Designing a nanobody against a Clostridium DUF6673 domain-containing protein

Target, the DUF6673 domain-containing protein from Clostridium: MIKINGVEFEFDPFDADEVEKGEKELEKVARKLENPPKNLKSKSESIRYTVKCVGDFLNAVLGEDAAEKVFKGKANFRIAMKAFIEMKEEMVKQDIELEKYMENKLGKYSPNRLERRKNNFNKNKRR

Starting nanobody, numbered sequentially along the chain: QVQLQESGGGLVQAGGSLRLSCAASGNDTNPYLLGWYRQAPGKEREFVAAIAWVGLTFYADSVKGRFTISRDNAKNTVYLQMNSLKPEDTAVYYCASLFRSYWGQGTQVTVSS

Predicted starting complex, target first:
């Protein structure tokens, strides 16, 4: 269970299919926001576009009603950014929990390996 | 293939100010959402502020009213003006492309009491 803008959703950050879906949808929303319609001239239009893009992302990852539950009928930029940031943080939460588990279980032998990987962290360099 | 380069960190007394800069370069030089995270020693990384390419901003509650994020799209540079600094603001500050997960190397900010 995860909480996005105070709403609980089912998301398993250890399920390969859910993680793969989440990563693909993150890339999709990034592309849409980096290539907005050329006729977005007003702040209001930009907010609505951002809310739609984030809403589509939430629906794709958390279920078809997710955006409705999170936004509660408001095209609000702050709600969109909070929801996106919280979802992104939940998607990486398992790496933090695994690092804490390894530090706790393996003592000084494993902390050097985990700390070295953490200090050189880049998705490509983690293997 | 974006590169993010932070600058402007340093040592400052409590109550003082610093301005951080984050220059973006490479193939994706205008990311939609740029922002700042910070990480103090022994603590979890925390969100600080973000700005969209249209100028809309979002701040963590802990920095509202003290920090101001701004963006110069012509220079692909984001600025974080930090005023009324407290010892609790001591951290490595990272610039990030928040949608694309690109990170800078970080710049140290140390606020002495």

All structures and binding outcomes here were computed, and none was measured.

Step 1. The substitution F58→L, in CDR2, improved predicted affinity for the target. The phenylalanine had lain against target R78, M81, K82 and I85, whereas the leucine touched just R78 and K82. The binder shifted, and its CDR3 residues L98 and F99 reached target I85 and M81, respectively. The benefit may have come from this reseating rather than from position 58 itself. L58 was carried forward.

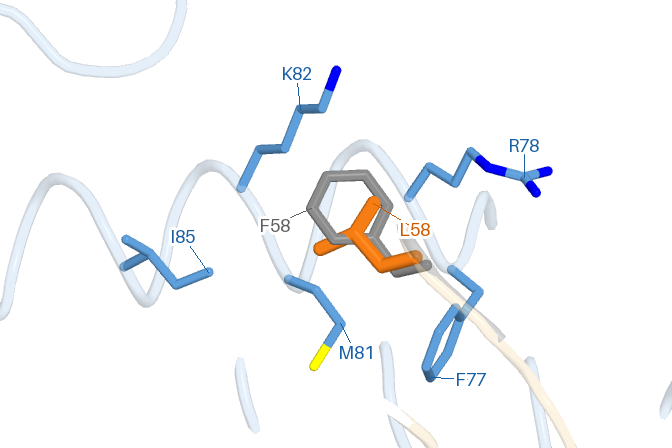
F58→L beside target R78, M81, K82 and I85, with the old side chain in gray, the new one in orange and target residues in blue. Here and below, any dashes link polar atoms that lie close in one sampled model; only those that persist from model to model count as bonds in the text.

Step 2. By the model's reckoning, S97→Y with S101→Y, both in CDR3, gave a stronger binder than the running best. S97 had lacked a lasting contact, but Y97 leaned on target E34 and hydrogen-bonded to it. Y101 traded the serine's hydrogen bond to target K88 for contact with E23, L26, K88 and N119. Tyrosine offers both a broad ring and a hydroxyl, which plausibly suited this mixed polar and nonpolar surface. Both substitutions were kept, their separate effects unknown.

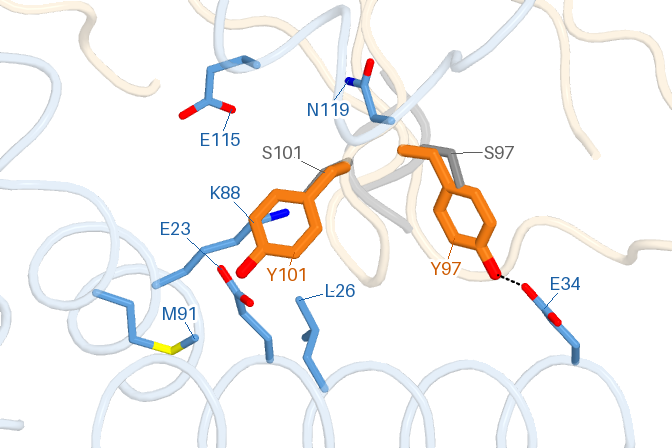
S97→Y and S101→Y with target E23, L26, E34, K88 and N119.

Step 3. The outcome of L58→Y was essentially no change in predicted binding. The leucine had by now settled on target M81, and the tyrosine spread across R78, M81, K82 and I85. As the binder moved, however, its Y97 lost the hydrogen bond to target E34 and its L98 left target I85. Local gains seemed to be offset elsewhere, and L58 stayed.

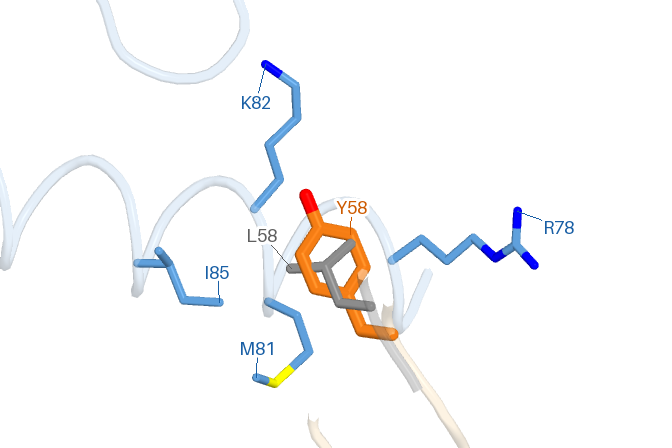
L58→Y with target R78, M81, K82 and I85.

Step 4. The effect of F99→L, in CDR3, on predicted affinity was beneficial. The ring had touched target V29, A30, L33, V54, M81 and F84, while the leucine retained only L33 and F84. The binder repositioned, and its framework Y37 gained a hydrogen bond to target E89. A smaller hydrophobic side chain may have let the loop sit more comfortably, though the contacts alone did not explain the gain. L99 joined the running best.

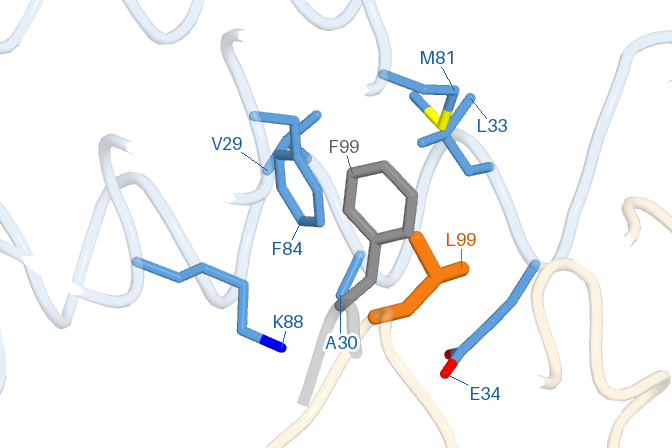
F99→L with target V29, A30, L33, M81 and F84.

Step 5. Together, T29→R in CDR1, A52→L in CDR2 and R100→Y in CDR3 greatly weakened predicted affinity. Binder R100 had formed salt bridges with target E27 and E34, rested on A30 and made a backbone hydrogen bond to K88. The tyrosine only grazed E34 and K88. The new R29 paired with target E34, and L52 touched target F77 as the alanine had. Losing R100 was a likely cause, although the other substitutions could have contributed. None was kept.

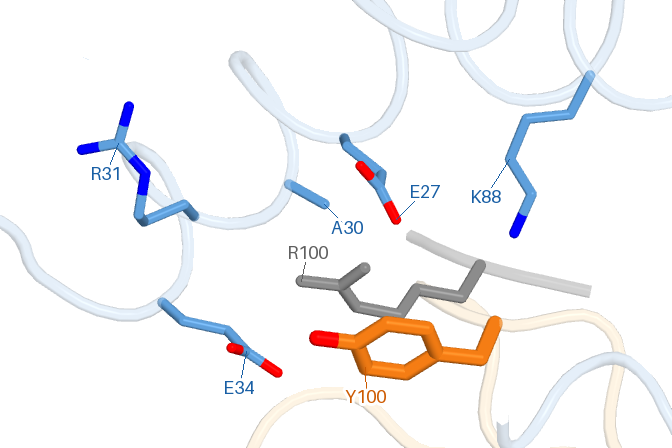
R100→Y with target E27, A30, R31, E34 and K88.

Step 6. The L98→I variant, altered in CDR3, was modelled as a weaker binder than the running best. The isoleucine reached target I85 but gave up the leucine's backbone hydrogen bond to K88. Binder R100 also lost its backbone bond to that lysine, along with its contact with target A30. In this setting, branching close to the main chain may have disturbed the loop. L98 was retained.

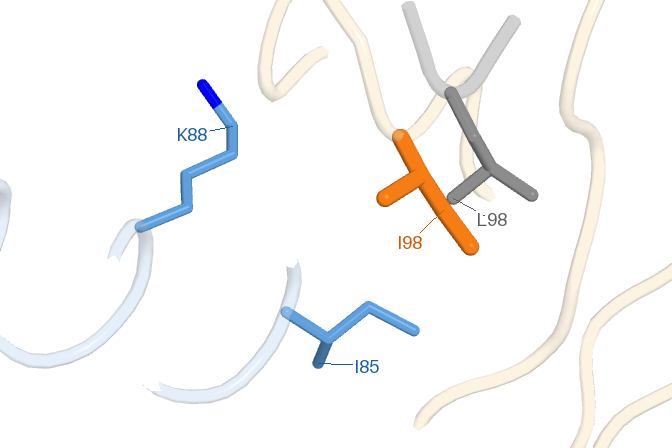
L98→I with target I85 and K88.

Step 7. The outcome of Y97→A with Y101→H was a large loss in predicted binding. Alanine could not reproduce the hydrogen bond or the packing of Y97 against target E34. Histidine still touched and hydrogen-bonded to target K88, but it missed L26 and V92, which Y101 had covered. Shrinking both side chains probably removed support from both ends of this CDR3 stretch, so the tyrosines stayed.

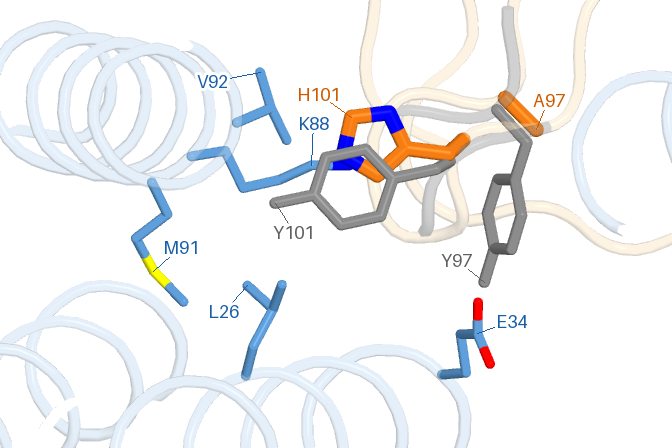
Y97→A and Y101→H with target L26, E34, K88 and V92.

Step 8. The expected effect on affinity of T57→D, in CDR2, with R100→T was detrimental. D57 preserved the backbone hydrogen bond to target R78 and added a salt bridge to it. T100 held the backbone bond to target K88 but lost the salt bridges to E27 and E34. Even with a further bridge from binder R45 to target E89, the new charge pairs apparently did not replace the old ones. Neither substitution was adopted.

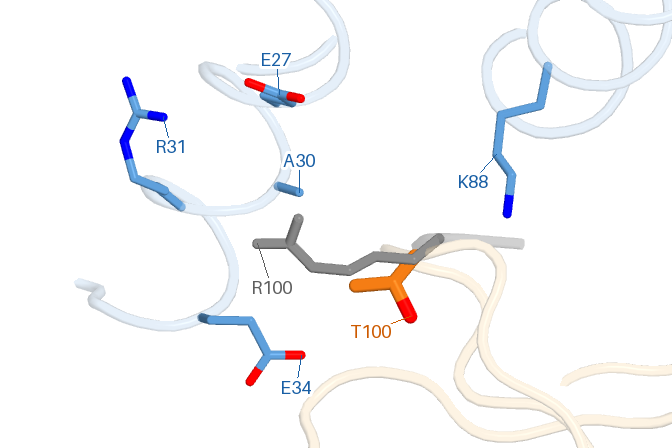
R100→T with target E27, A30, R31, E34 and K88.

Step 9. L58→I lowered predicted affinity. Leucine had contacted target R78, M81 and K82, and isoleucine exchanged R78 for F77 as the binder shifted. The two residues are equal in size and similarly hydrophobic, so the position of the branch probably mattered. Size alone could not account for this position, since tyrosine had matched leucine while phenylalanine had trailed it. L58 remained.

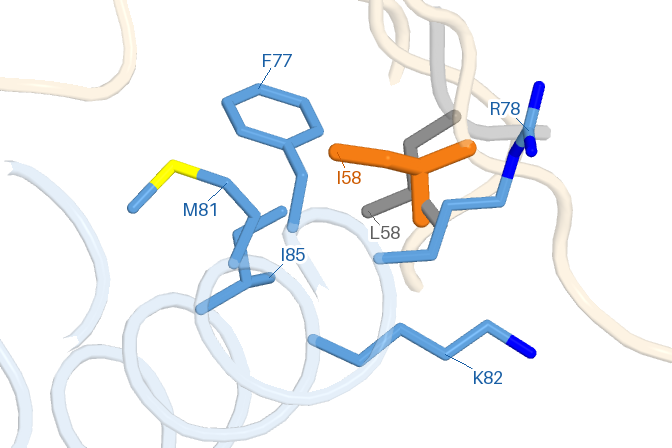
L58→I with target F77, R78, M81 and K82.

Step 10. According to the model, Y97→F with L99→H bound more weakly than the running best. Without the hydroxyl, F97 left target E34 and merely brushed K88. H99 kept the leucine's contacts with target L33 and F84 and made its own hydrogen bond to E34, while binder T57 lost its backbone bond to target R78. Either the missing hydroxyl or a polar ring on a hydrophobic patch could have been responsible. Both substitutions were dropped.

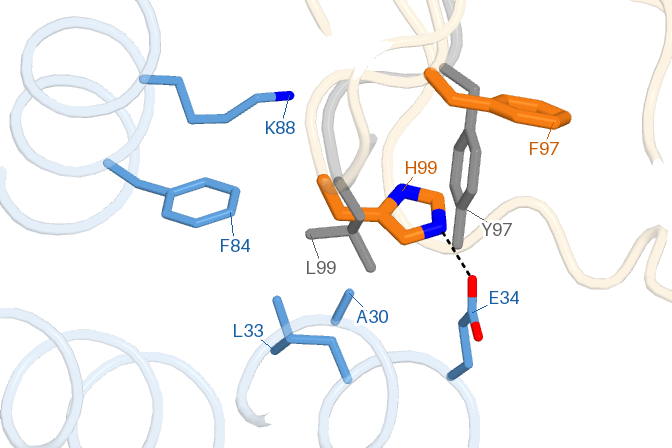
Y97→F and L99→H with target L33, E34, F84 and K88.

Step 11. The outcome of R100→S was a loss in computed binding. Serine maintained the backbone hydrogen bond to target K88 but reached none of E27, A30 or E34, and binder Y97 no longer lay against E34. This substitution isolated position 100 and agreed with steps 5 and 8. A long, positive side chain between the target's glutamates appeared worth the nearby like charge of target R31. R100 stayed.

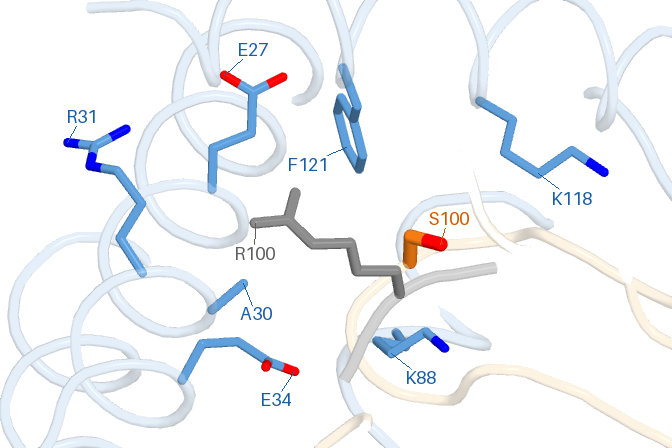
R100→S with target E27, A30, R31, E34 and K88.

Step 12. The predicted effect of L56→I, in CDR2, with Y101→W was beneficial. I56 kept the leucine's contacts with target K43, I47 and F77 and added R78. W101 stayed on target K88 and V92 and gained E89, but lost L26 and the hydrogen bond to the K88 backbone. Elsewhere, binder Y32, L33 and Y37 met target F77, I85 and E89, respectively. This added packing may have outweighed the losses, and the pair was carried forward.

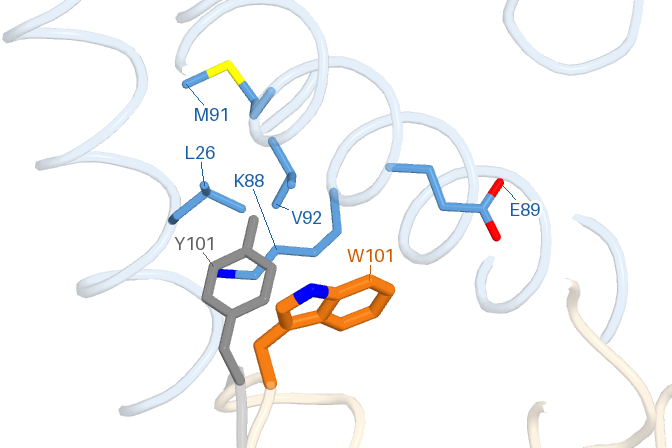
Y101→W with target L26, K88, E89 and V92.

Step 13. P31→I and L33→Y in CDR1, combined with W101→Y, weakened predicted affinity. Position 31 made no lasting contact before or after. Binder Y33 kept target M81 and exchanged I85 for F77, while Y101 returned to target L26 and left E89. The binder shifted, and its Y32 lost target L33, F77 and a hydrogen bond to T50. Those losses, with little to replace them, may explain the decline. The running best was unchanged.

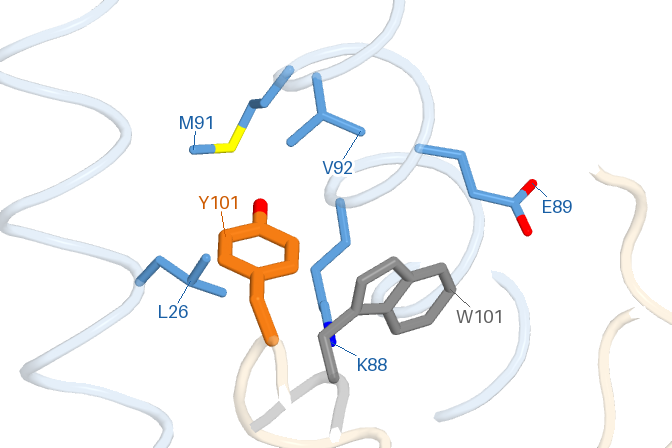
W101→Y with target L26, K88, E89 and V92.

Step 14. By the model's reckoning, L33→Y, A52→F and W101→Y made a stronger binder than the running best. F52 extended the alanine's contact with target F77 to M81, and Y33 kept M81 while leaving I85. Y101 regained target L26 and the bond to the K88 backbone. Binder Y32 lost the same contacts as in step 13, but now binder W53 settled against target S46, I47 and F77. The contrast suggested that F52, the retained P31, or both made the difference. All three substitutions were kept.

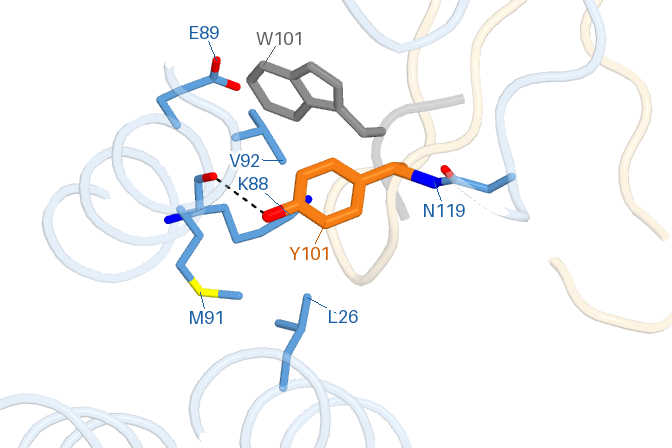
W101→Y with target L26, K88, E89 and V92.

Step 15. The outcome of F52→W with Y97→R was a steep fall in predicted binding. W52 still touched target F77 and M81, and R97 replaced the tyrosine's hydrogen bond to target E34 with a salt bridge. However, the binder moved, its Y33 left target M81, and its W53 left target I47 and F77. The larger ring may have crowded its neighbors, or another positive charge near binder R100 may have displaced CDR3. Neither substitution was retained.

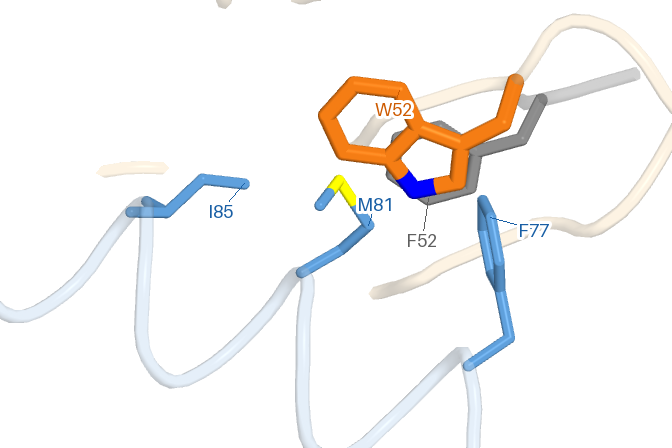
F52→W with target F77, M81 and I85.

Step 16. The combined effect of D28→I and L34→M in CDR1, V54→F and L98→I on predicted affinity was beneficial. Binder positions 28 and 34 had no lasting target contact in either form. F54 rested on target K43, which the valine had only skimmed. I98 reached target F84 and I85 and, unlike in step 6, preserved the backbone hydrogen bond to K88. Its value may therefore have depended on its surroundings, or the other substitutions may have supplied the gain. All four were carried forward.

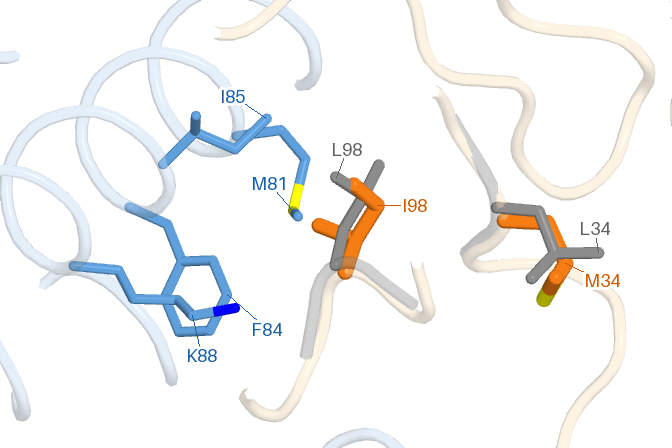
L98→I and L34→M with target M81, F84, I85 and K88.

Step 17. N30→R, in CDR1, with Y101→D reduced predicted affinity. Binder position 30 stayed at the fringe of the interface, near target E34. D101 formed a salt bridge with target K88 but gave up the tyrosine's packing against L26, K88, V92 and F121 and its bond to the K88 backbone. An ion pair was probably a poor exchange for that broad coverage. Both substitutions were discarded.

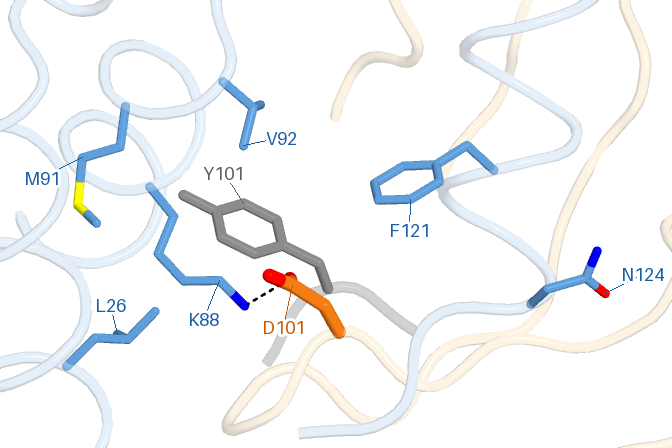
Y101→D with target L26, K88, V92 and F121.

The best design overall came from step 16. It was predicted to bind far better than the starting nanobody, and its interface was modelled with confidence.

Final sequence: QVQLQESGGGLVQAGGSLRLSCAASGNITNPYYMGWYRQAPGKEREFVAAIFWFGITLYADSVKGRFTISRDNAKNTVYLQMNSLKPEDTAVYYCAYILRYYWGQGTQVTVSS

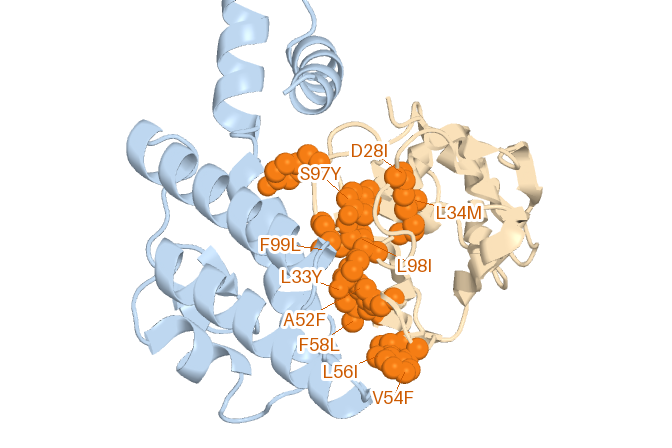
The final complex, with the target in pale blue, the binder in pale orange and side chains that differ from the start as orange spheres.

The predictions favored a binder that covered the hydrophobic faces of the target's helices and met the glutamates alongside them. In CDR3, they favored arginine at 100 for target E27 and E34, and tyrosine at 97, whose hydroxyl could bond to E34. Leucine at 99 suited target L33 and F84, while a large aromatic at 101 covered K88 and V92. Position 98 held leucine or isoleucine, depending on context, and the backbone at 98 and 100 hydrogen-bonded to target K88.

Around target K43, I47, F77 and M81, the favored design placed the aromatic residues Y33, F52, W53 and F54 alongside I56, although their individual contributions were not isolated. Binder L58 lay on target M81 and K82, with tyrosine about as good when tried. Framework Y37 and F47 extended the interface over target E89 and I85.

The predictions argued against replacing binder R100 with a neutral residue and against isoleucine or phenylalanine at 58. Less certainly, because these came in combinations, they disfavored removing Y97, tryptophan at 52, histidine at 99, and histidine or aspartate at 101. New salt bridges did not rescue variants that gave up established contacts, so the predictions favored additions that left the CDR3 anchors and the hydrophobic packing intact.